Interviewer: The target is a DUF982 domain-containing protein from Rhizobiaceae: MHSFWWDKSVQLELGNAGKYRDVKSTREAVECLMLRWPHQDGRALAAAKRVCLQALEGKVKTEKARRAFIKAAEEAHLSIRSQ

The starting minibinder is: SLHVYFSPETVREIRRLLRLARGFRPSPEMRAFAEELRERASRMSPREAAEKVREAVRSVKESSKNPGSLAFRAIAVILRGLVEGYLEALAAAQ

In silico complex, binder last:
């Protein structure tokens, strides 16, 4: 069973200002991308969904999923803090 | 029952989306994810679990235009897990 936990969490502002979410795993990232994302279009968003789902299936490393998630957040102009 | 916290229209949509997903078999990893979501939702109040189901329905509706896509398959597994957990939470509350 591959690990889905990230070495460093990503803090991400979702929704109204001041609401930060601490994303610590690829499963949590999928929840954000699928359920809570501000807009459901964009190239980086699509890539992040694909990479994160591949990571959940054990086909790519979780570090790749974390990096793809950050790029999607940047595309969406979300405030990010990496731990 | 779904009708306790969902309108008839939403119940029909949930059933439609799950029917569209019937034709795929989730990987072991996706099954485990759905089980985690089911457990989490079953520990919520039925009202809270219902809100999570509504969130998932909105996301699945967008991806249901491509029911063979990885995105639809993933969110359909999320929806199934949440619906199962909601039904368990409702049963425990009654």
């Amino acid at each position: 069973m591959h690990s889905f936990w990230w070495d460093k969490s990503v803090q991400l502002e979702l929704g109204n200002a001041g609401k930060y979410r601490d994303v610590k795993s690829t499963r949590e990232a999928v929840e954000c991308l699928m359920l809570r994302w501000p807009h459901q279009d964009g190239r980086a968003l699509a890539a992040a969904k694909r990479v994160c789902l591949q990571a959940l299936e054990g086909k790519v490393k979780t570090e790749k999923a974390r990096r793809a998630f950050i790029k999607a957040a940047e595309e969406a102009h979300l405030s990010i803090r990496s731990q | 029952s779904l009708h306790v916290y969902f309108s008839p229209e939403t119940v029909r949509e949930i059933r439609r989306l799950l029917r569209l997903a019937r034709g795929f078999r989730p990987s072991p990893e996706m099954r485990a994810f759905a089980e985690e979501l089911r457990e989490r939702a079953s520990r919520m109040s039925p009202r809270e679990a219902a809100e999570k189901v509504r969130e998932a329905v909105r996301s699945v509706k967008e991806s249901s235009k491509n029911p063979g896509s990885l995105a639809f398959r993933a969110i359909a597994v999320i929806l199934r897990g949440l619906v199962e957990g909601y039904l368990e939470a409702l049963a425990a509350a009654q």

Designer: All structures and binding outcomes here are computed, not measured.

Interviewer: Binder Ala32 grazes target Arg27. True or false: serine in place of Ala32 loosens binding.

Designer: False; it is predicted to bind more tightly, and becomes the reference. Serine's hydroxyl hydrogen-bonds to Arg27, which probably explains the gain.

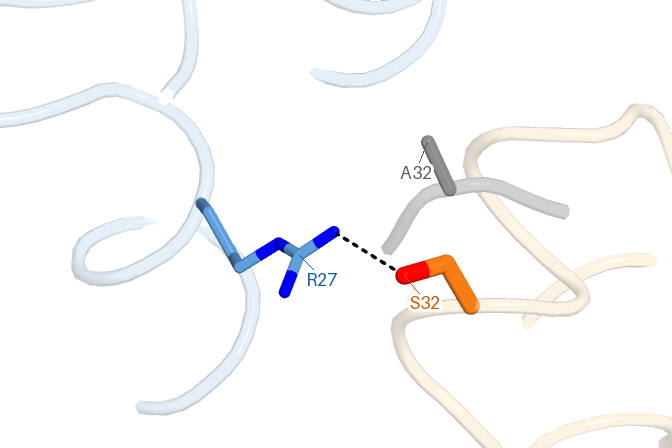
Serine (orange) in place of Ala32 (gray), with target Arg27 (blue). In every panel, a dashed line is a polar contact in that particular model; the text goes by what most predictions agree on, which may be fewer bonds.

Interviewer: What's the verdict on leucine in place of Lys52, near target Arg36, and valine in place of Leu70, which rests against target Leu53?

Designer: Favourable: predicted binding improves, and both carry forward. Leu52 brushes target Leu35, while Val70 makes no lasting contact. Relieving repulsion between positive charges may help, though neither mutation is tested alone.

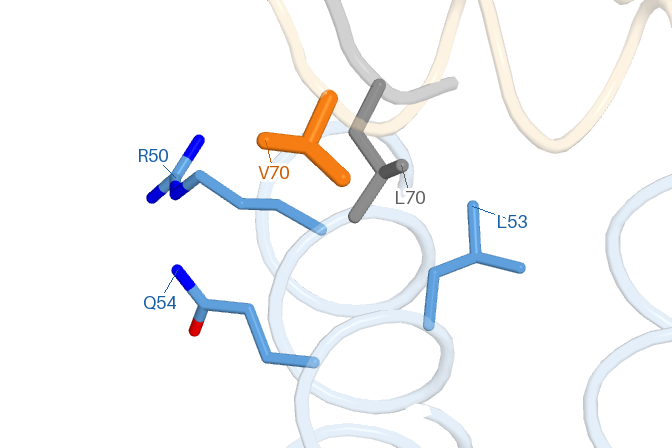
Valine in place of Leu70, with target Arg50, Leu53 and Gln54.

Interviewer: Take glutamate in place of Leu52, beside target Leu35, and valine in place of Ala74, against target Leu53. Which binds more tightly, variant or reference?

Designer: The reference, as modelled. Val74 still meets Leu53. Glu52 forms a salt bridge with target Arg36 but approaches target Glu31, a possible source of repulsion.

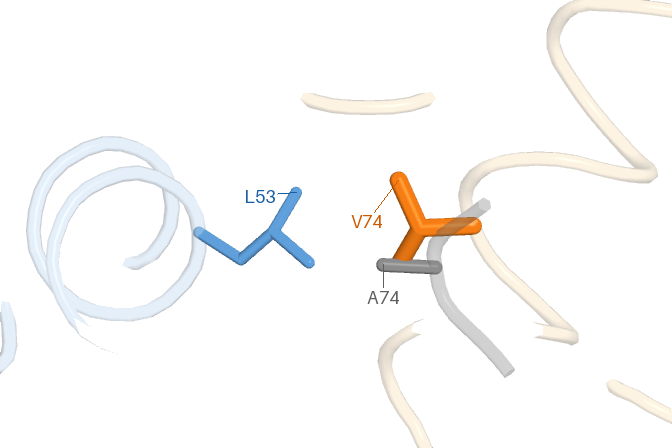
Valine in place of Ala74, with target Leu53.

Interviewer: Binder Met30 skims target Leu53, Leu56 and Glu57, and binder Glu55 leans on target Leu35. How would arginine in place of Met30 and isoleucine in place of Glu55 change engagement?

Designer: They greatly weaken predicted engagement. No reliable bound arrangement emerges, so contacts cannot explain why.

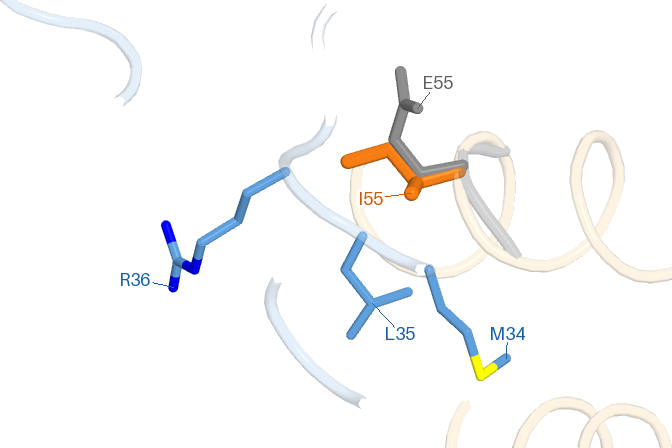
Isoleucine in place of Glu55, overlaid on the reference pose, with target Met34, Leu35 and Arg36.

Interviewer: Report the expected outcome of arginine in place of Glu55, that same neighbour of target Leu35.

Designer: Likely improved, and this becomes the reference. Arg55 keeps the packing and hydrogen-bonds to Leu35's backbone, plausibly because arginine can donate to a carbonyl where glutamate cannot.

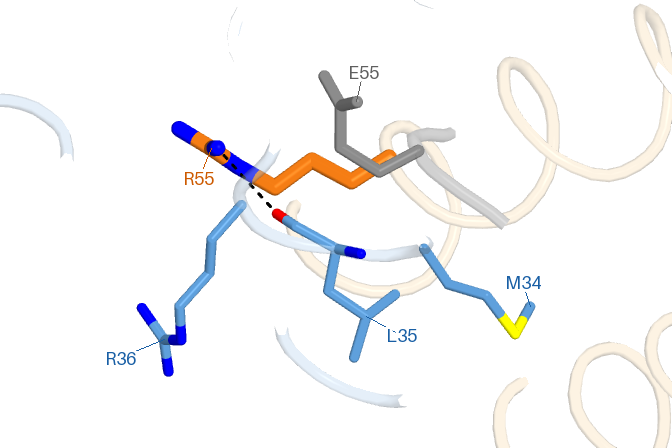
Arginine in place of Glu55, with target Met34, Leu35 and Arg36.

Interviewer: What are leucine in place of Ser63, grazing target Lys49, and leucine in place of Ile78, against target Met34, likely to do to binding?

Designer: They're expected to enhance it, and both stay. Leu63 lightly touches target Ala46, Lys49 and Leu53, and Leu78 retains Met34. The nonpolar fit may be better, but the credit can't be divided.

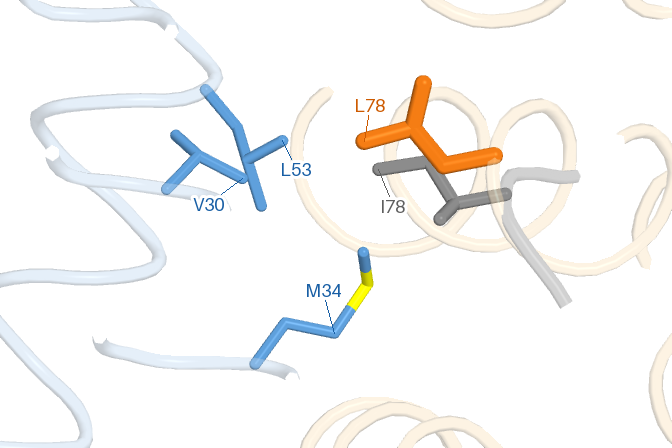
Leucine in place of Ile78, with target Val30, Met34 and Leu53.

Interviewer: Binder Ser59 touches target Met34 and hydrogen-bonds to target Gln40 and Lys49. True or false: isoleucine in place of Ser59 loosens binding.

Designer: True, by prediction. Isoleucine touches all three but loses those hydrogen bonds, the likely cost.

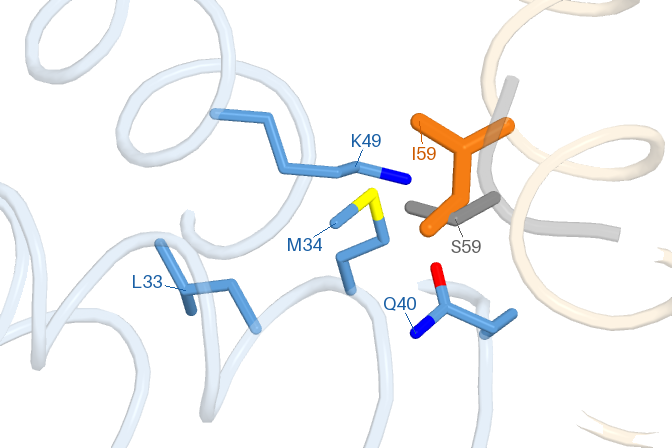
Isoleucine in place of Ser59, with target Met34, Gln40 and Lys49.

Interviewer: What's the verdict on tyrosine in place of Ser32, hydrogen-bonded to target Arg27, plus proline in place of Leu82, against target Leu35?

Designer: Unfavourable, with far weaker predicted binding. Tyr32 only skims Arg27, and Pro82 loses Leu35. Proline may also disrupt its helix, though either mutation could be responsible.

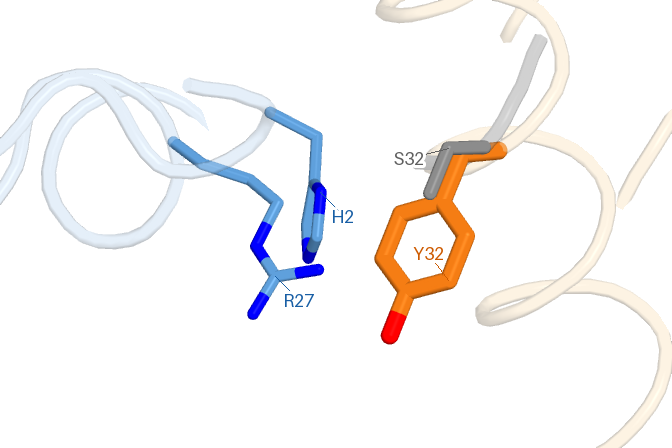
Tyrosine in place of Ser32, with target His2 and Arg27.

Interviewer: Consider leucine in place of Glu62, salt-bridged to target Lys49, and isoleucine in place of Ala74, on target Leu53. Does variant or reference bind more tightly?

Designer: The reference is predicted to. Leu62 meets target Leu45, Ala46 and Lys49, and Ile74 reaches target Leu53 and Glu57. That packing may not repay losing the salt bridge and binder Ser27's hydrogen bonds to target Leu56 and Glu57.

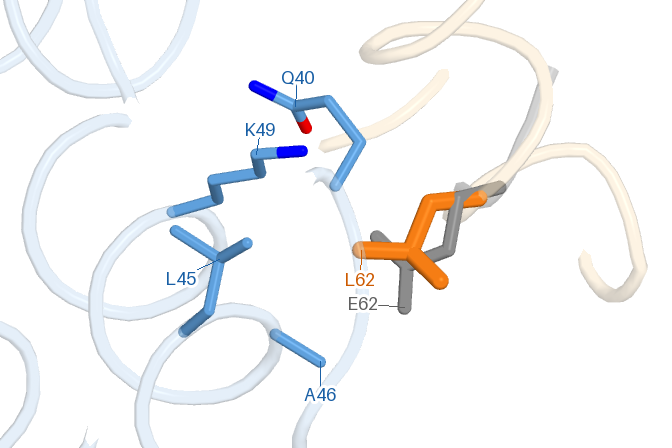
Leucine in place of Glu62, with target Leu45, Ala46 and Lys49.

Interviewer: How would valine in place of Ala56, which contacts target Met34, change engagement?

Designer: Modelled engagement is about unchanged, so alanine stays. Valine also contacts Met34, its extra bulk apparently bringing no net benefit.

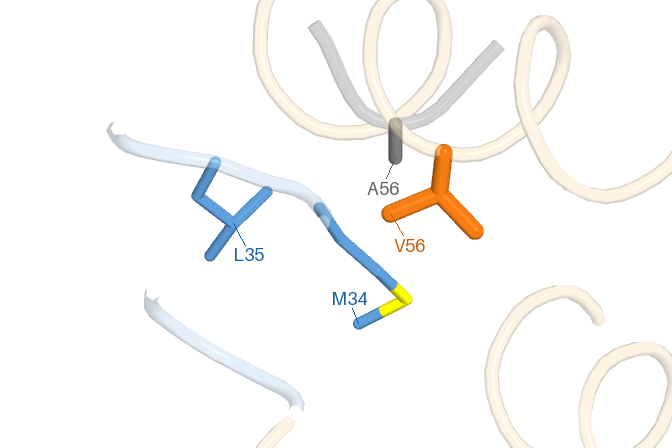
Valine in place of Ala56, with target Met34 and Leu35.

Interviewer: Report the expected outcome of phenylalanine in place of Leu78, another neighbour of target Met34.

Designer: Likely much impaired. The ring reaches target Val30, Met34 and Leu53, but binder Ser27 loses its hydrogen bonds. Perhaps the bulk shifts how the binder sits.

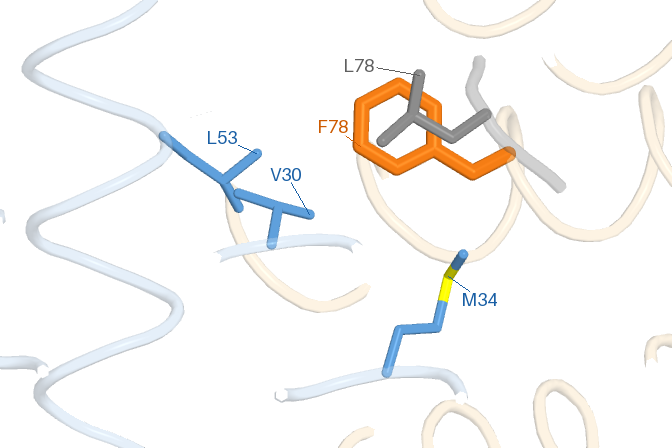
Phenylalanine in place of Leu78, with target Val30, Met34 and Leu53.

Interviewer: Binder Glu36 pairs with target Arg27 near target Glu31, and binder Glu62 pairs with target Lys49. What's serine in place of each likely to do?

Designer: Likely nothing to predicted binding, so the reference stands. Ser36 grazes Arg27, and Ser62 hydrogen-bonds to Lys49. That bond and reduced repulsion from Glu31 may offset the lost salt bridges.

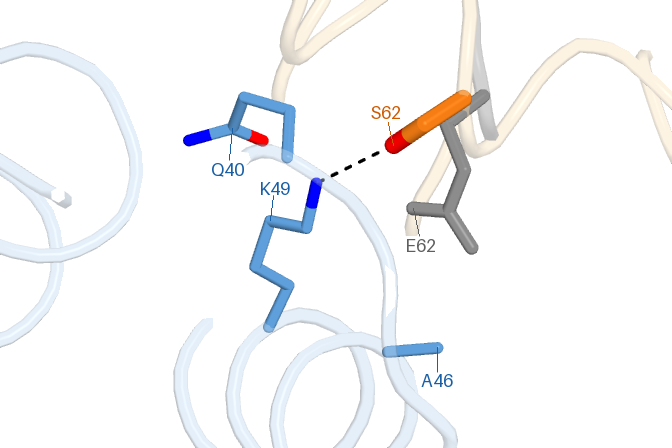
Serine in place of Glu62, with target Gln40, Ala46 and Lys49.

Interviewer: Take tryptophan in place of Ser59, hydrogen-bonded to target Gln40 and Lys49, and methionine in place of Ala71, against target Arg50 and Leu53. True or false: this variant binds less tightly.

Designer: True; predicted binding is far weaker. Met71 keeps the same partners, while Trp59 spreads across target Val30, Leu33, Met34, Lys49 and Leu53 without serine's hydrogen bonds. That loss echoes the Ile59 variant, though crowding from either mutation could contribute.

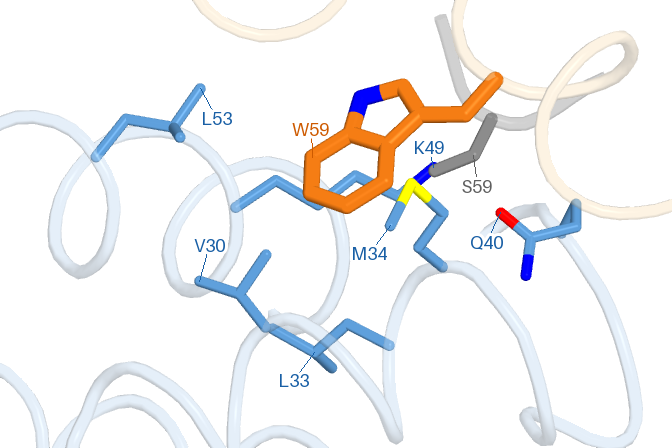
Tryptophan in place of Ser59, with target Val30, Leu33, Met34, Gln40, Lys49 and Leu53.

Interviewer: What's the verdict on glutamine in place of Ala74, which sits against target Leu53?

Designer: Neutral. Computed binding is similar, and alanine stays. Glutamine keeps Leu53 and hydrogen-bonds to target Glu57, but binder Ser27 loses contacts there, possibly an even trade.

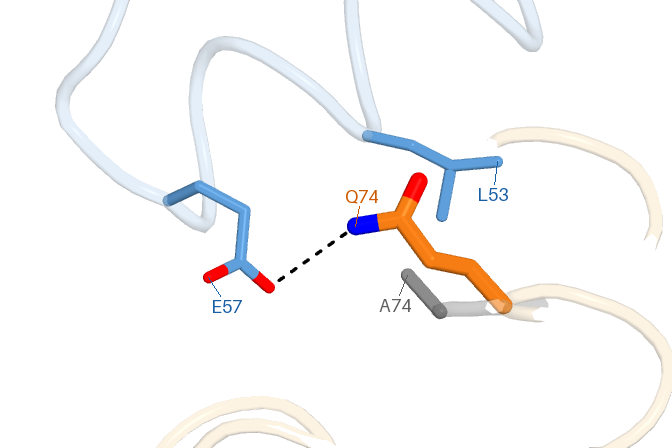
Glutamine in place of Ala74, with target Leu53 and Glu57.

Interviewer: Consider arginine in place of Phe24, on target Glu57, and methionine in place of Phe33, which covers target Arg27, Val30, Glu31 and Leu56. Which binds more tightly, variant or reference?

Designer: Neither; the predictions look equivalent, and the reference stays. Arg24 has no stable partner, and Met33 keeps only Arg27 and Val30. The contacts don't readily explain this tolerance.

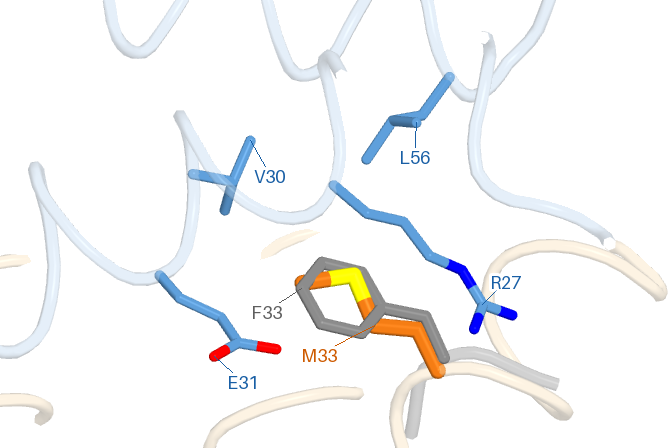
Methionine in place of Phe33, with target Arg27, Val30, Glu31 and Leu56.

Interviewer: On its own, how would serine in place of Glu36, target Arg27's salt-bridge partner, change engagement?

Designer: It leaves predicted engagement about unchanged and isn't kept. Serine scarcely reaches Arg27, so losing that attraction may cancel the relief of repulsion from target Glu31.

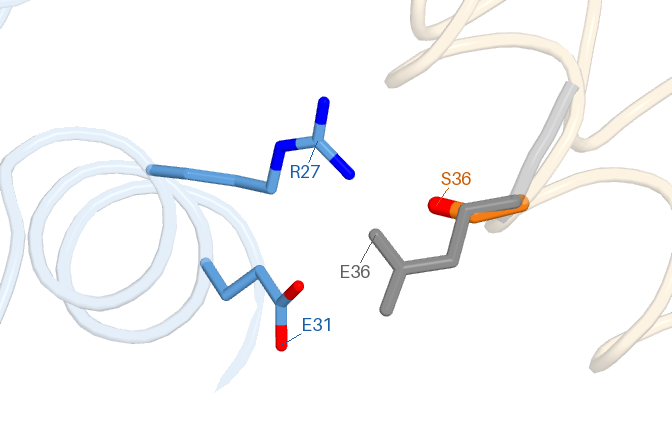
Serine in place of Glu36, with target Arg27 and Glu31.

Interviewer: Which design ranks best overall?

Designer: The one carrying Ser32, Leu52, Arg55, Leu63, Val70 and Leu78, predicted to bind far better than the start: SLHVYFSPETVREIRRLLRLARGFRPSPEMRSFAEELRERASRMSPREAAELVRRAVRSVKELSKNPGSVAFRAIAVLLRGLVEGYLEALAAAQ

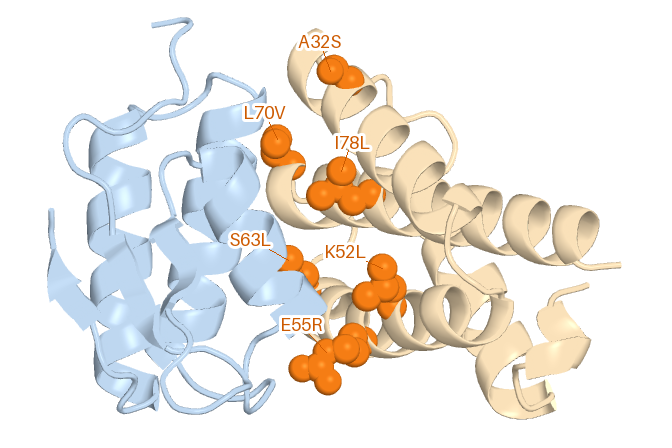
The final complex, with the target pale blue, the binder pale orange and side chains differing from the start as orange spheres.

Interviewer: What does this target want from a binder?

Designer: The predictions favour modestly sized nonpolar side chains over target Met34, Leu35 and Leu53, supplied by binder Ala56, Ala71, Ala74, Ile75, Leu78 and Leu82. Around that patch they favour hydrogen bonds: binder Ser32 to target Arg27, binder Arg55 to the target backbone at Leu35 and Trp37, and a small, polar binder Ser59 to target Gln40 and Lys49.

Other contacts look more negotiable. Binder Ser27 bonds to target Leu56 and Glu57, but both weaker and equivalent variants lose bonds there. Binder positions 24, 33 and 36 tolerate the replacements tried, and position 62 accepts serine, still bonded to target Lys49, in a paired variant.

The predictions argue against phenylalanine at binder position 78 and larger hydrophobic residues at 59. Less certainly, because the mutations come in pairs, they disfavour charge at 52, proline at 82, and Arg30 combined with Ile55. Touching more of the target is no guarantee of better predicted binding, especially when it costs hydrogen bonds.